Biochemist: The target is an MPN domain-containing protein from flowering plants (Mesangiospermae): MATNEQSVLQFFPSTTSLTAKVHPVVIFNICDCYVRRPDQAERVIGTLLGSVSADGTVDIRNSYAVPHNESSDQVALDIDYHHNMLLSHQKVNPKEVIVGWYSTGFGVRAGSALIHDFYSREVQNPIHMTVDTGFTNGEASIKAFVTVNLSLRDQQLAAQFQEIPLDLRMVEAERVGCKYCLS

The starting minibinder is: SRKARLHRELRSLYDRLKAKLDAYGEDRADEFYEKVGAVDIGEGGPSVYVAFKNLENLKRFIDIVKEILEDPDETEETYEYLIRIVARSLEAAQ

Predicted structure:
Amino acid sequence: MATNEQSVLQFFPSTTSLTAKVHPVVIFNICDCYVRRPDQAERVIGTLLGSVSADGTVDIRNSYAVPHNESSDQVALDIDYHHNMLLSHQKVNPKEVIVGWYSTGFGVRAGSALIHDFYSREVQNPIHMTVDTGFTNGEASIKAFVTVNLSLRDQQLAAQFQEIPLDLRMVEAERVGCKYCLS
Amino acid sequence: SRKARLHRELRSLYDRLKAKLDAYGEDRADEFYEKVGAVDIGEGGPSVYVAFKNLENLKRFIDIVKEILEDPDETEETYEYLIRIVARSLEAAQ
Repeated sequence: MATNEQSVLQFFPSTTSLTAKVHPVVIFNICDCYVRRPDQAERVIGTLLGSVSADGTVDIRNSYAVPHNESSDQVALDIDYHHNMLLSHQKVNPKEVIVGWYSTGFGVRAGSALIHDFYSREVQNPIHMTVDTGFTNGEASIKAFVTVNLSLRDQQLAAQFQEIPLDLRMVEAERVGCKYCLS
Repeated sequence: SRKARLHRELRSLYDRLKAKLDAYGEDRADEFYEKVGAVDIGEGGPSVYVAFKNLENLKRFIDIVKEILEDPDETEETYEYLIRIVARSLEAAQ
């Protein structure tokens, strides 16, 4: 009788107890960027700014969109724009740091692991926030995720995006605002 | 396209993994799929997604799973884990 321990991968929860709180202005800004996006863009991708408390609460206070180019199997962010915007925001709010990134649309896309890898070089344990501005629901769905790497036979092949709690106490007001952004 | 072919192969792997799991008992694969939260799509999608960085990593994963499916010594636990990865990969937006 033999076991193949090297072929067994485990589904792990995040090793940190991260939770997220998002300020309403961040959601309004994301929805505004979505409505005003270039005609050829399917979605908006951007940087989240704020702080992480000692108890693991991620406080998302600001955001800015980052220009990107997408093809069927690639995505490229405007890195210079991202860094210039970070510097500009930090001049005004020096205590705000990168806490993660966001995308508009439903769910986590196949290319999101590459984008998340970029942000992982910028900050430890970046979060990913999705803002579903889709017309199908009539209301915004906002989710936050952290990543856990997946390896098989000692090869890191994929990332798991695992949902974390997000404070939605102002969801009703934000839901109405996101509905207007879709119009 | 290469992307479309790899996605079809991934869906085929789901079916093959399901068959391996269902050999242990009726609806076993559906039972394990539900345990990983795939059935919560109605609340704005699943709570876990699996994404590959690029098509080469996806291809390598597919090739490894094919080898595993041909290995007579593999366990139910291995098939359970792999079907979770495949299911959550299929849920990821392209």

Where does it sit?

Structural biologist: The binder's second strand pairs with the target strand spanning A159 to E163. Its third helix covers target L152 and L157, while its fourth reaches target L9, F11 and the loop around V108. Every structure and outcome here reflects a prediction, not a laboratory measurement.

Biochemist: Call the best design so far the parent. How does E43K/A51E, in a binder loop and the second strand, compare?

Structural biologist: It underperforms in silico. Binder E51 gains hydrogen bonds to the target backbone from G111 to A113 but loses alanine's packing against target F161, and K43 has no lasting contact. Burying a charge may be costly, though neither mutation is tested alone.

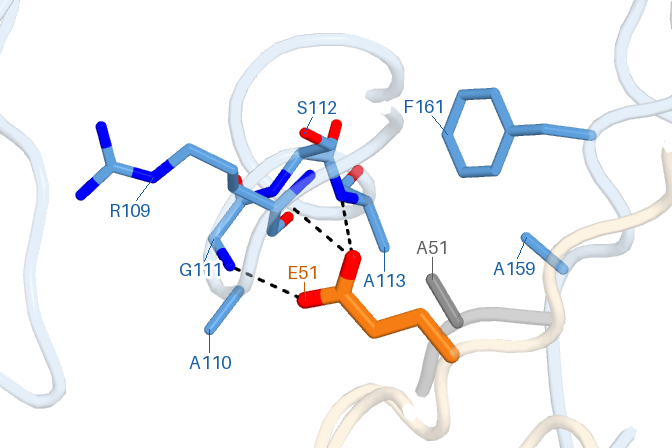
A51E, with the old side chain in gray, the new in orange, and target residues including A110, A113 and F161 in blue. Each close-up shows one of several predicted models, with close polar atoms joined by dashes; a bond that most other predictions lack is treated as absent in the text.

Biochemist: What about A92G, in the fourth helix?

Structural biologist: Predicted binding is much weaker. The parent's alanine only grazes target V108, R109 and A110, yet the mutant cannot be placed reliably. Glycine may loosen the end of the helix.

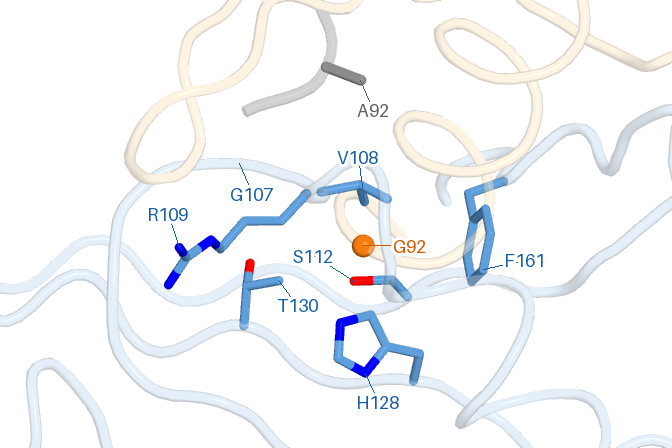
A92G overlaid on the parent's pose, near target V108, R109 and F161.

Biochemist: And tyrosine there with a first-helix mutation, K3S/A92Y?

Structural biologist: That is a poorer predicted binder. Binder position 3 loses its hydrogen bond and packing with target S72, the tyrosine finds no stable partner, and the binder shifts. Either mutation could be responsible.

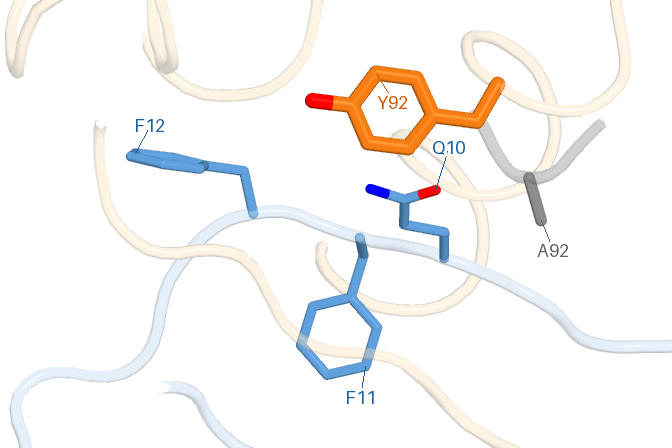
A92Y with the parent overlaid on the new pose, near target Q10, F11 and F12.

Biochemist: What does Y49S do in the second strand?

Structural biologist: It lowers predicted affinity. Serine keeps the backbone pairing with target F161 and still touches V108, but no longer reaches G107 or F145. That largely nonpolar patch probably needs a ring to cover it.

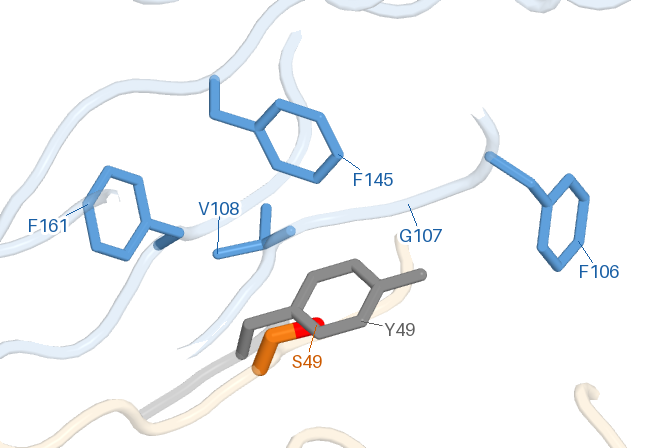
Y49S beside target G107, V108, F145 and F161.

Biochemist: How about S47D/A93L, just before that strand and at the end of the fourth helix?

Structural biologist: It comes out far behind in the prediction. The aspartate forms a salt bridge with target K143 but sits near the like-charged E163. The leucine loses alanine's backbone hydrogen bonds to target V108 and A110 and its packing against R109. Both changes may contribute.

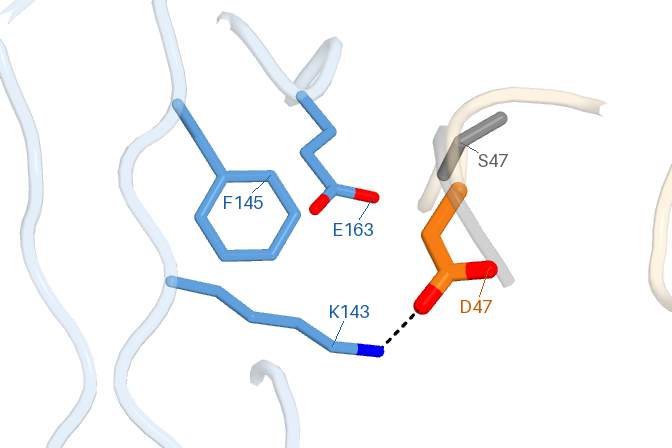
S47D beside target K143, F145 and E163.

Biochemist: And Y81F, in the fourth helix?

Structural biologist: Predicted affinity is much lower. The parent's tyrosine lies against target V8, L9, Q10 and F11, and removing just its hydroxyl leaves no dependable placement. The contacts don't explain why.

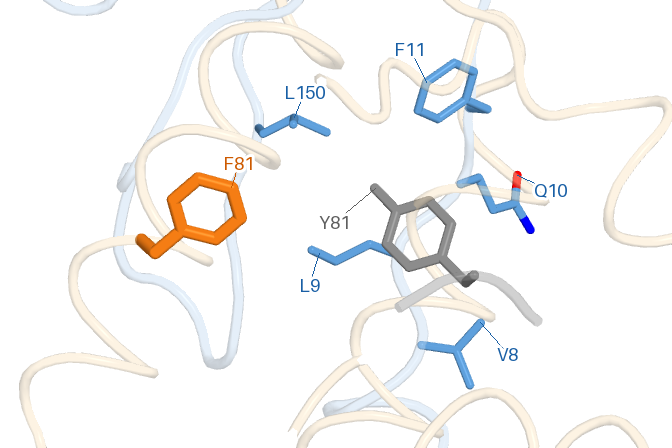
Y81F overlaid on the parent's pose, near target V8, L9, Q10 and F11.

Biochemist: Back in the second strand, what about A51V?

Structural biologist: Predicted binding is about the same, so the parent stays. Valine keeps the contacts with target A110, A159 and F161 and adds A113. A slightly larger nonpolar group seems to fit without benefit.

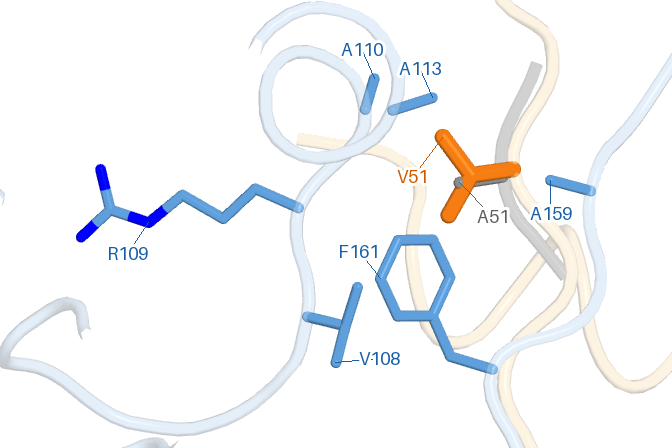
A51V beside target A110, A113, A159 and F161.

Biochemist: What happens with I64A, in the third helix?

Structural biologist: It underperforms badly in silico. Alanine still touches target L152 but loses R153, and the binder shifts, separating its V50 from target L150. Isoleucine's bulk may help seat this helix.

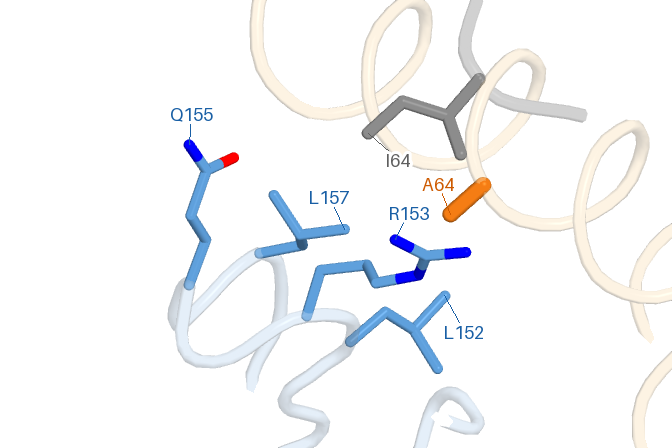
I64A beside target L152, R153, Q155 and L157.

Biochemist: And D71E/Q94M, in a loop and at the C terminus?

Structural biologist: Predicted binding is far weaker, with no clear docking position. In the parent, D71 has no persistent contact and Q94 only brushes target R109 and A110, so the contacts offer little explanation.

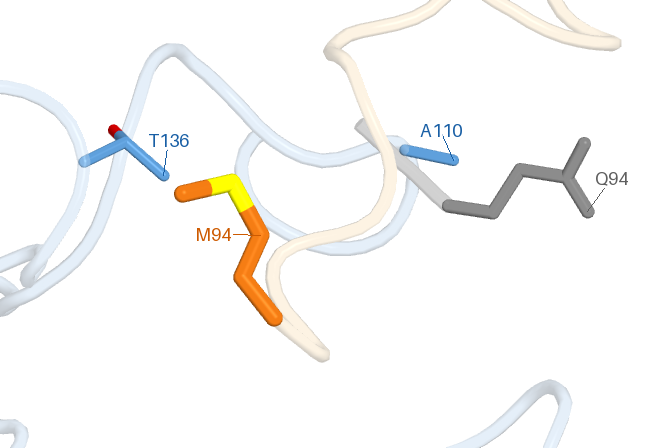
Q94M overlaid on the parent's pose, near target A110 and T136.

Biochemist: How does N57L/R88Y fare, in the third and fourth helices?

Structural biologist: It is a much poorer predicted binder, and its placement is uncertain. The parent's N57 rests against target L157, while R88 skims target F11. Both become more hydrophobic, but their effects cannot be separated.

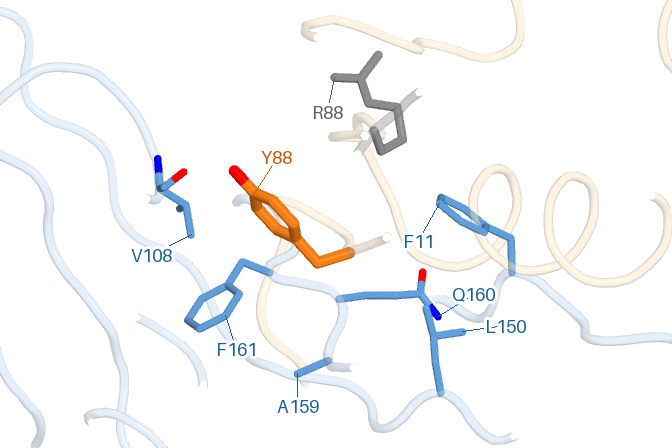
R88Y overlaid on the parent's pose, near target F11, L150 and F161.

Biochemist: What about K53E/E77A, just after the second strand and in the fourth helix?

Structural biologist: It falls far behind in the prediction and has no reliable pose. The parent's K53 touches target L114 and forms a salt bridge with target D117, whereas binder E77 has no regular partner. Glutamate at 53 might repel D117, though this pair cannot establish that.

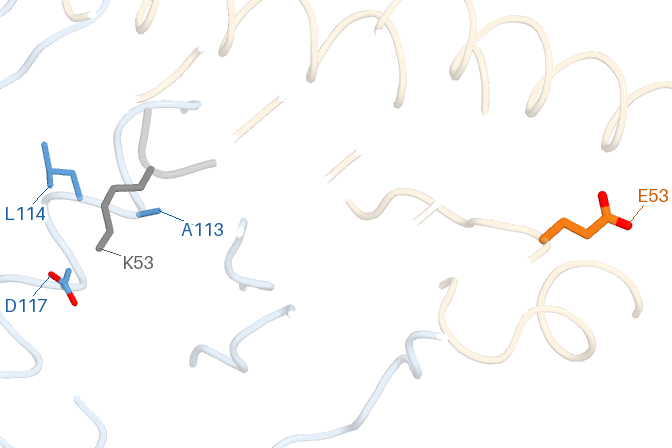
K53E overlaid on the parent's pose, near target A113, L114 and D117.

Biochemist: And the loop mutation S47Q alone?

Structural biologist: Predicted affinity is lower. Glutamine keeps the backbone pairing with target E163 and hydrogen-bonds to K143, while binder G44 loses its own bond to that lysine. The longer side chain may disturb the loop.

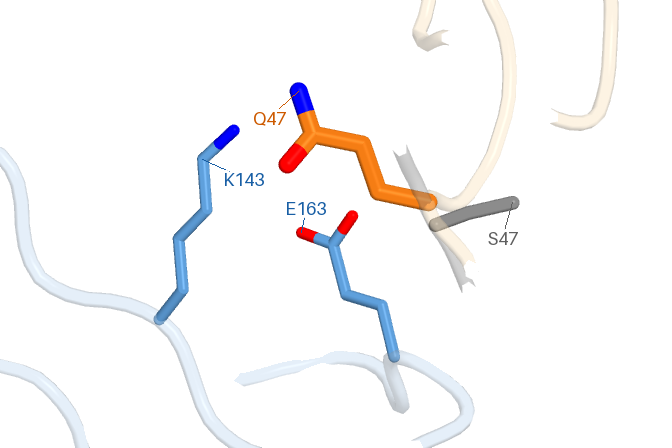
S47Q beside target K143 and E163.

Biochemist: What does Y49F do in the strand?

Structural biologist: It comes out about level in the prediction and is not kept. Phenylalanine loses target G107 but holds V108, F145 and the pairing with F161. Taken with the serine mutant, this suggests that the ring matters more than the hydroxyl.

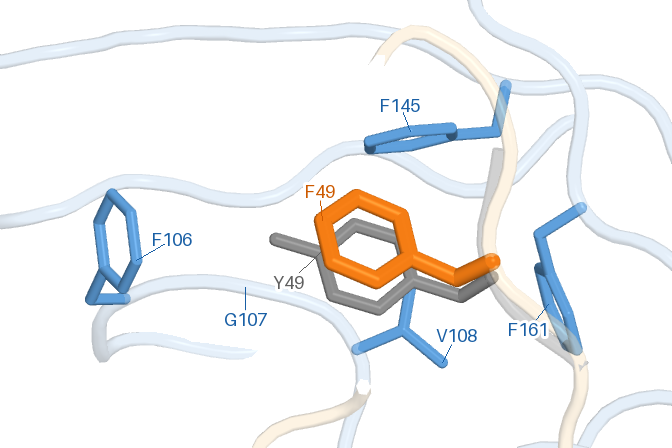
Y49F beside target G107, V108, F145 and F161.

Biochemist: How about Y33F/Y81L, in the second and fourth helices?

Structural biologist: It outperforms by a wide margin in silico and becomes the parent. Binder position 33 has no sustained contact before or after, and leucine retains only target L9 among the tyrosine's partners. Elsewhere, binder S47 gains a hydrogen bond to target E163, and binder V48 moves from target Q162 to Q160. Since Y81F fares so poorly, simply removing the hydroxyl at 81 is an unlikely explanation. Leucine's shape may suit the site, or F33 may help the binder fold, but neither is isolated.

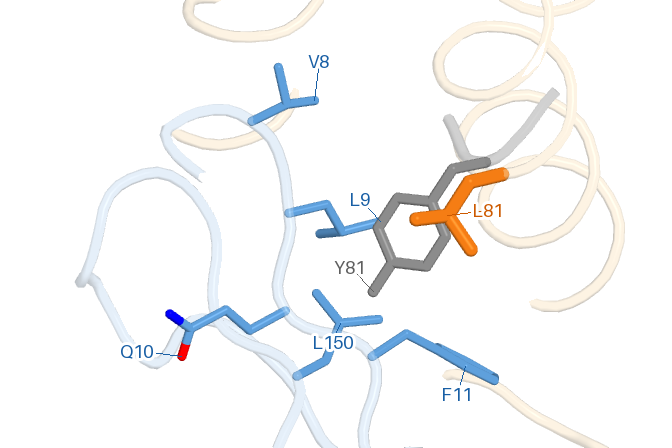
Y81L beside target V8, L9, Q10 and F11.

Biochemist: On that parent, what about V48A in the second strand?

Structural biologist: Predicted affinity is essentially unchanged, and valine stays. Either side chain touches target Q160, so the extra bulk seems dispensable.

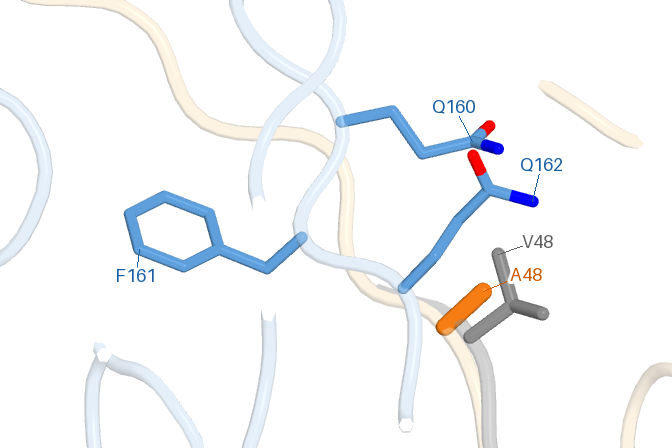
V48A beside target Q160, F161 and Q162.

Biochemist: And I85K/A92K, both in the fourth helix?

Structural biologist: Predicted binding is much weaker, with no convincing placement. The parent's I85 nestles among target L9, F11 and L150, while A92 just grazes target V108. A charge in that greasy cluster is probably costly, although the second lysine may also matter.

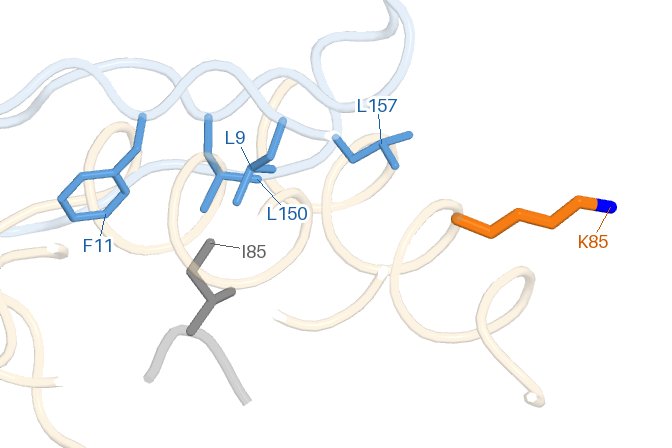
I85K overlaid on the parent's pose, near target L9, F11 and L150.

Biochemist: What happens with K53Y, in the loop after the second strand?

Structural biologist: It is a better predicted binder and becomes the parent. Tyrosine gives up the salt bridge to target D117 but keeps A113 and L114. It adds packing along target Q156 to A158, hydrogen bonds to N149 and Q156, and backbone pairing with L157. The binder shifts, bringing its D30 to target S72 and its F33 to target A110. The broader contact plausibly outweighs the lost charge pair.

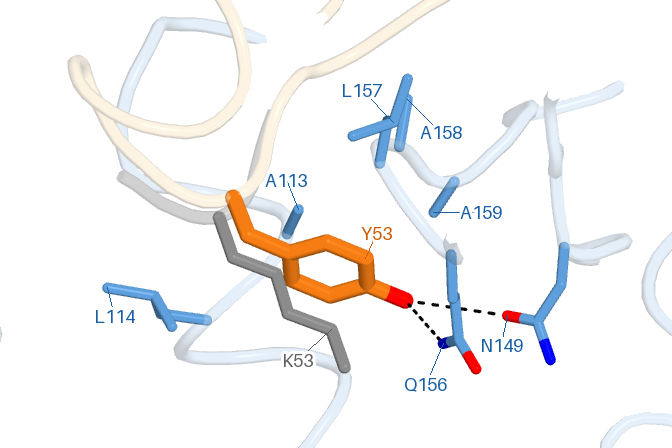
K53Y beside target A113, L114, N149, Q156 and L157.

Biochemist: And G37L, in the second helix?

Structural biologist: It underperforms sharply in silico. Glycine lightly touches target A110, whereas leucine makes no lasting contact. The binder shifts, and its D30 and F33 lose their target partners, perhaps because that close approach leaves no room for a large side chain.

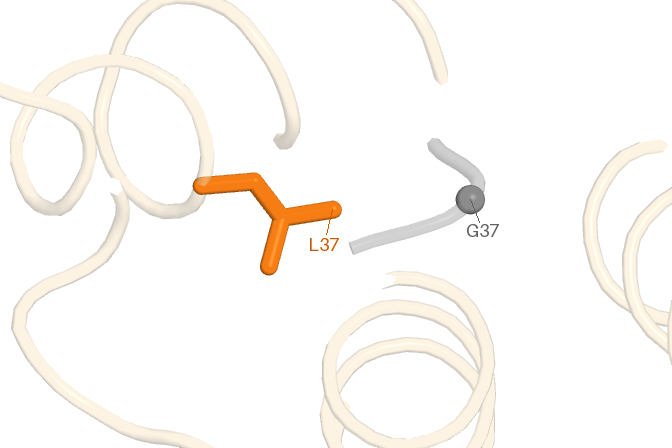
G37L with the parent overlaid on the new pose and no target residue close enough to draw.

Biochemist: Which design is best overall?

Structural biologist: The one carrying Y33F/K53Y/Y81L, with far stronger predicted binding than the start: SRKARLHRELRSLYDRLKAKLDAYGEDRADEFFEKVGAVDIGEGGPSVYVAFYNLENLKRFIDIVKEILEDPDETEETYELLIRIVARSLEAAQ

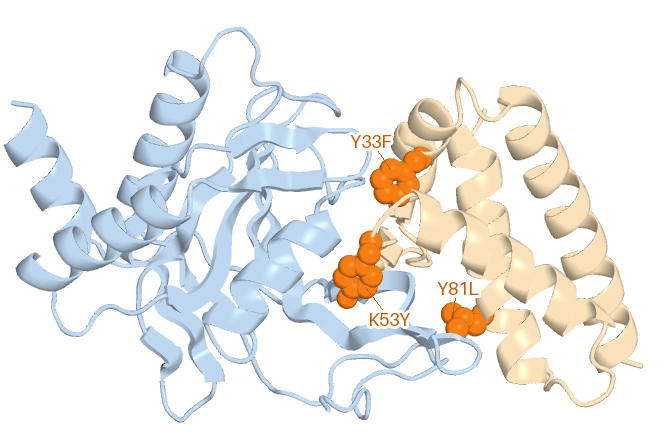
The final complex, with the target pale blue, the binder pale orange and the side chains that differ from the start as orange spheres.

Biochemist: So what does this target want from a binder?

Structural biologist: The predictions favor backbone pairing from binder positions 47, 49, 51 and 53 to target E163, F161, A159 and L157. Along that stretch they prefer serine at 47, an aromatic ring at 49, a small nonpolar residue at 51 and tyrosine at 53. Hydrophobic side chains complete the interface: binder F52, F61 and I64 cover the target's L152 and L157 patch, and binder L81, favored together with F33, meets target L9 and F11.

They disfavor trimming binder position 49 to serine or 64 to alanine, and placing leucine at 37, phenylalanine at 81 or glycine at 92. Acidic residues at 47, 51 or 53 and lysine at 85 also look risky, though that evidence comes only from paired mutations.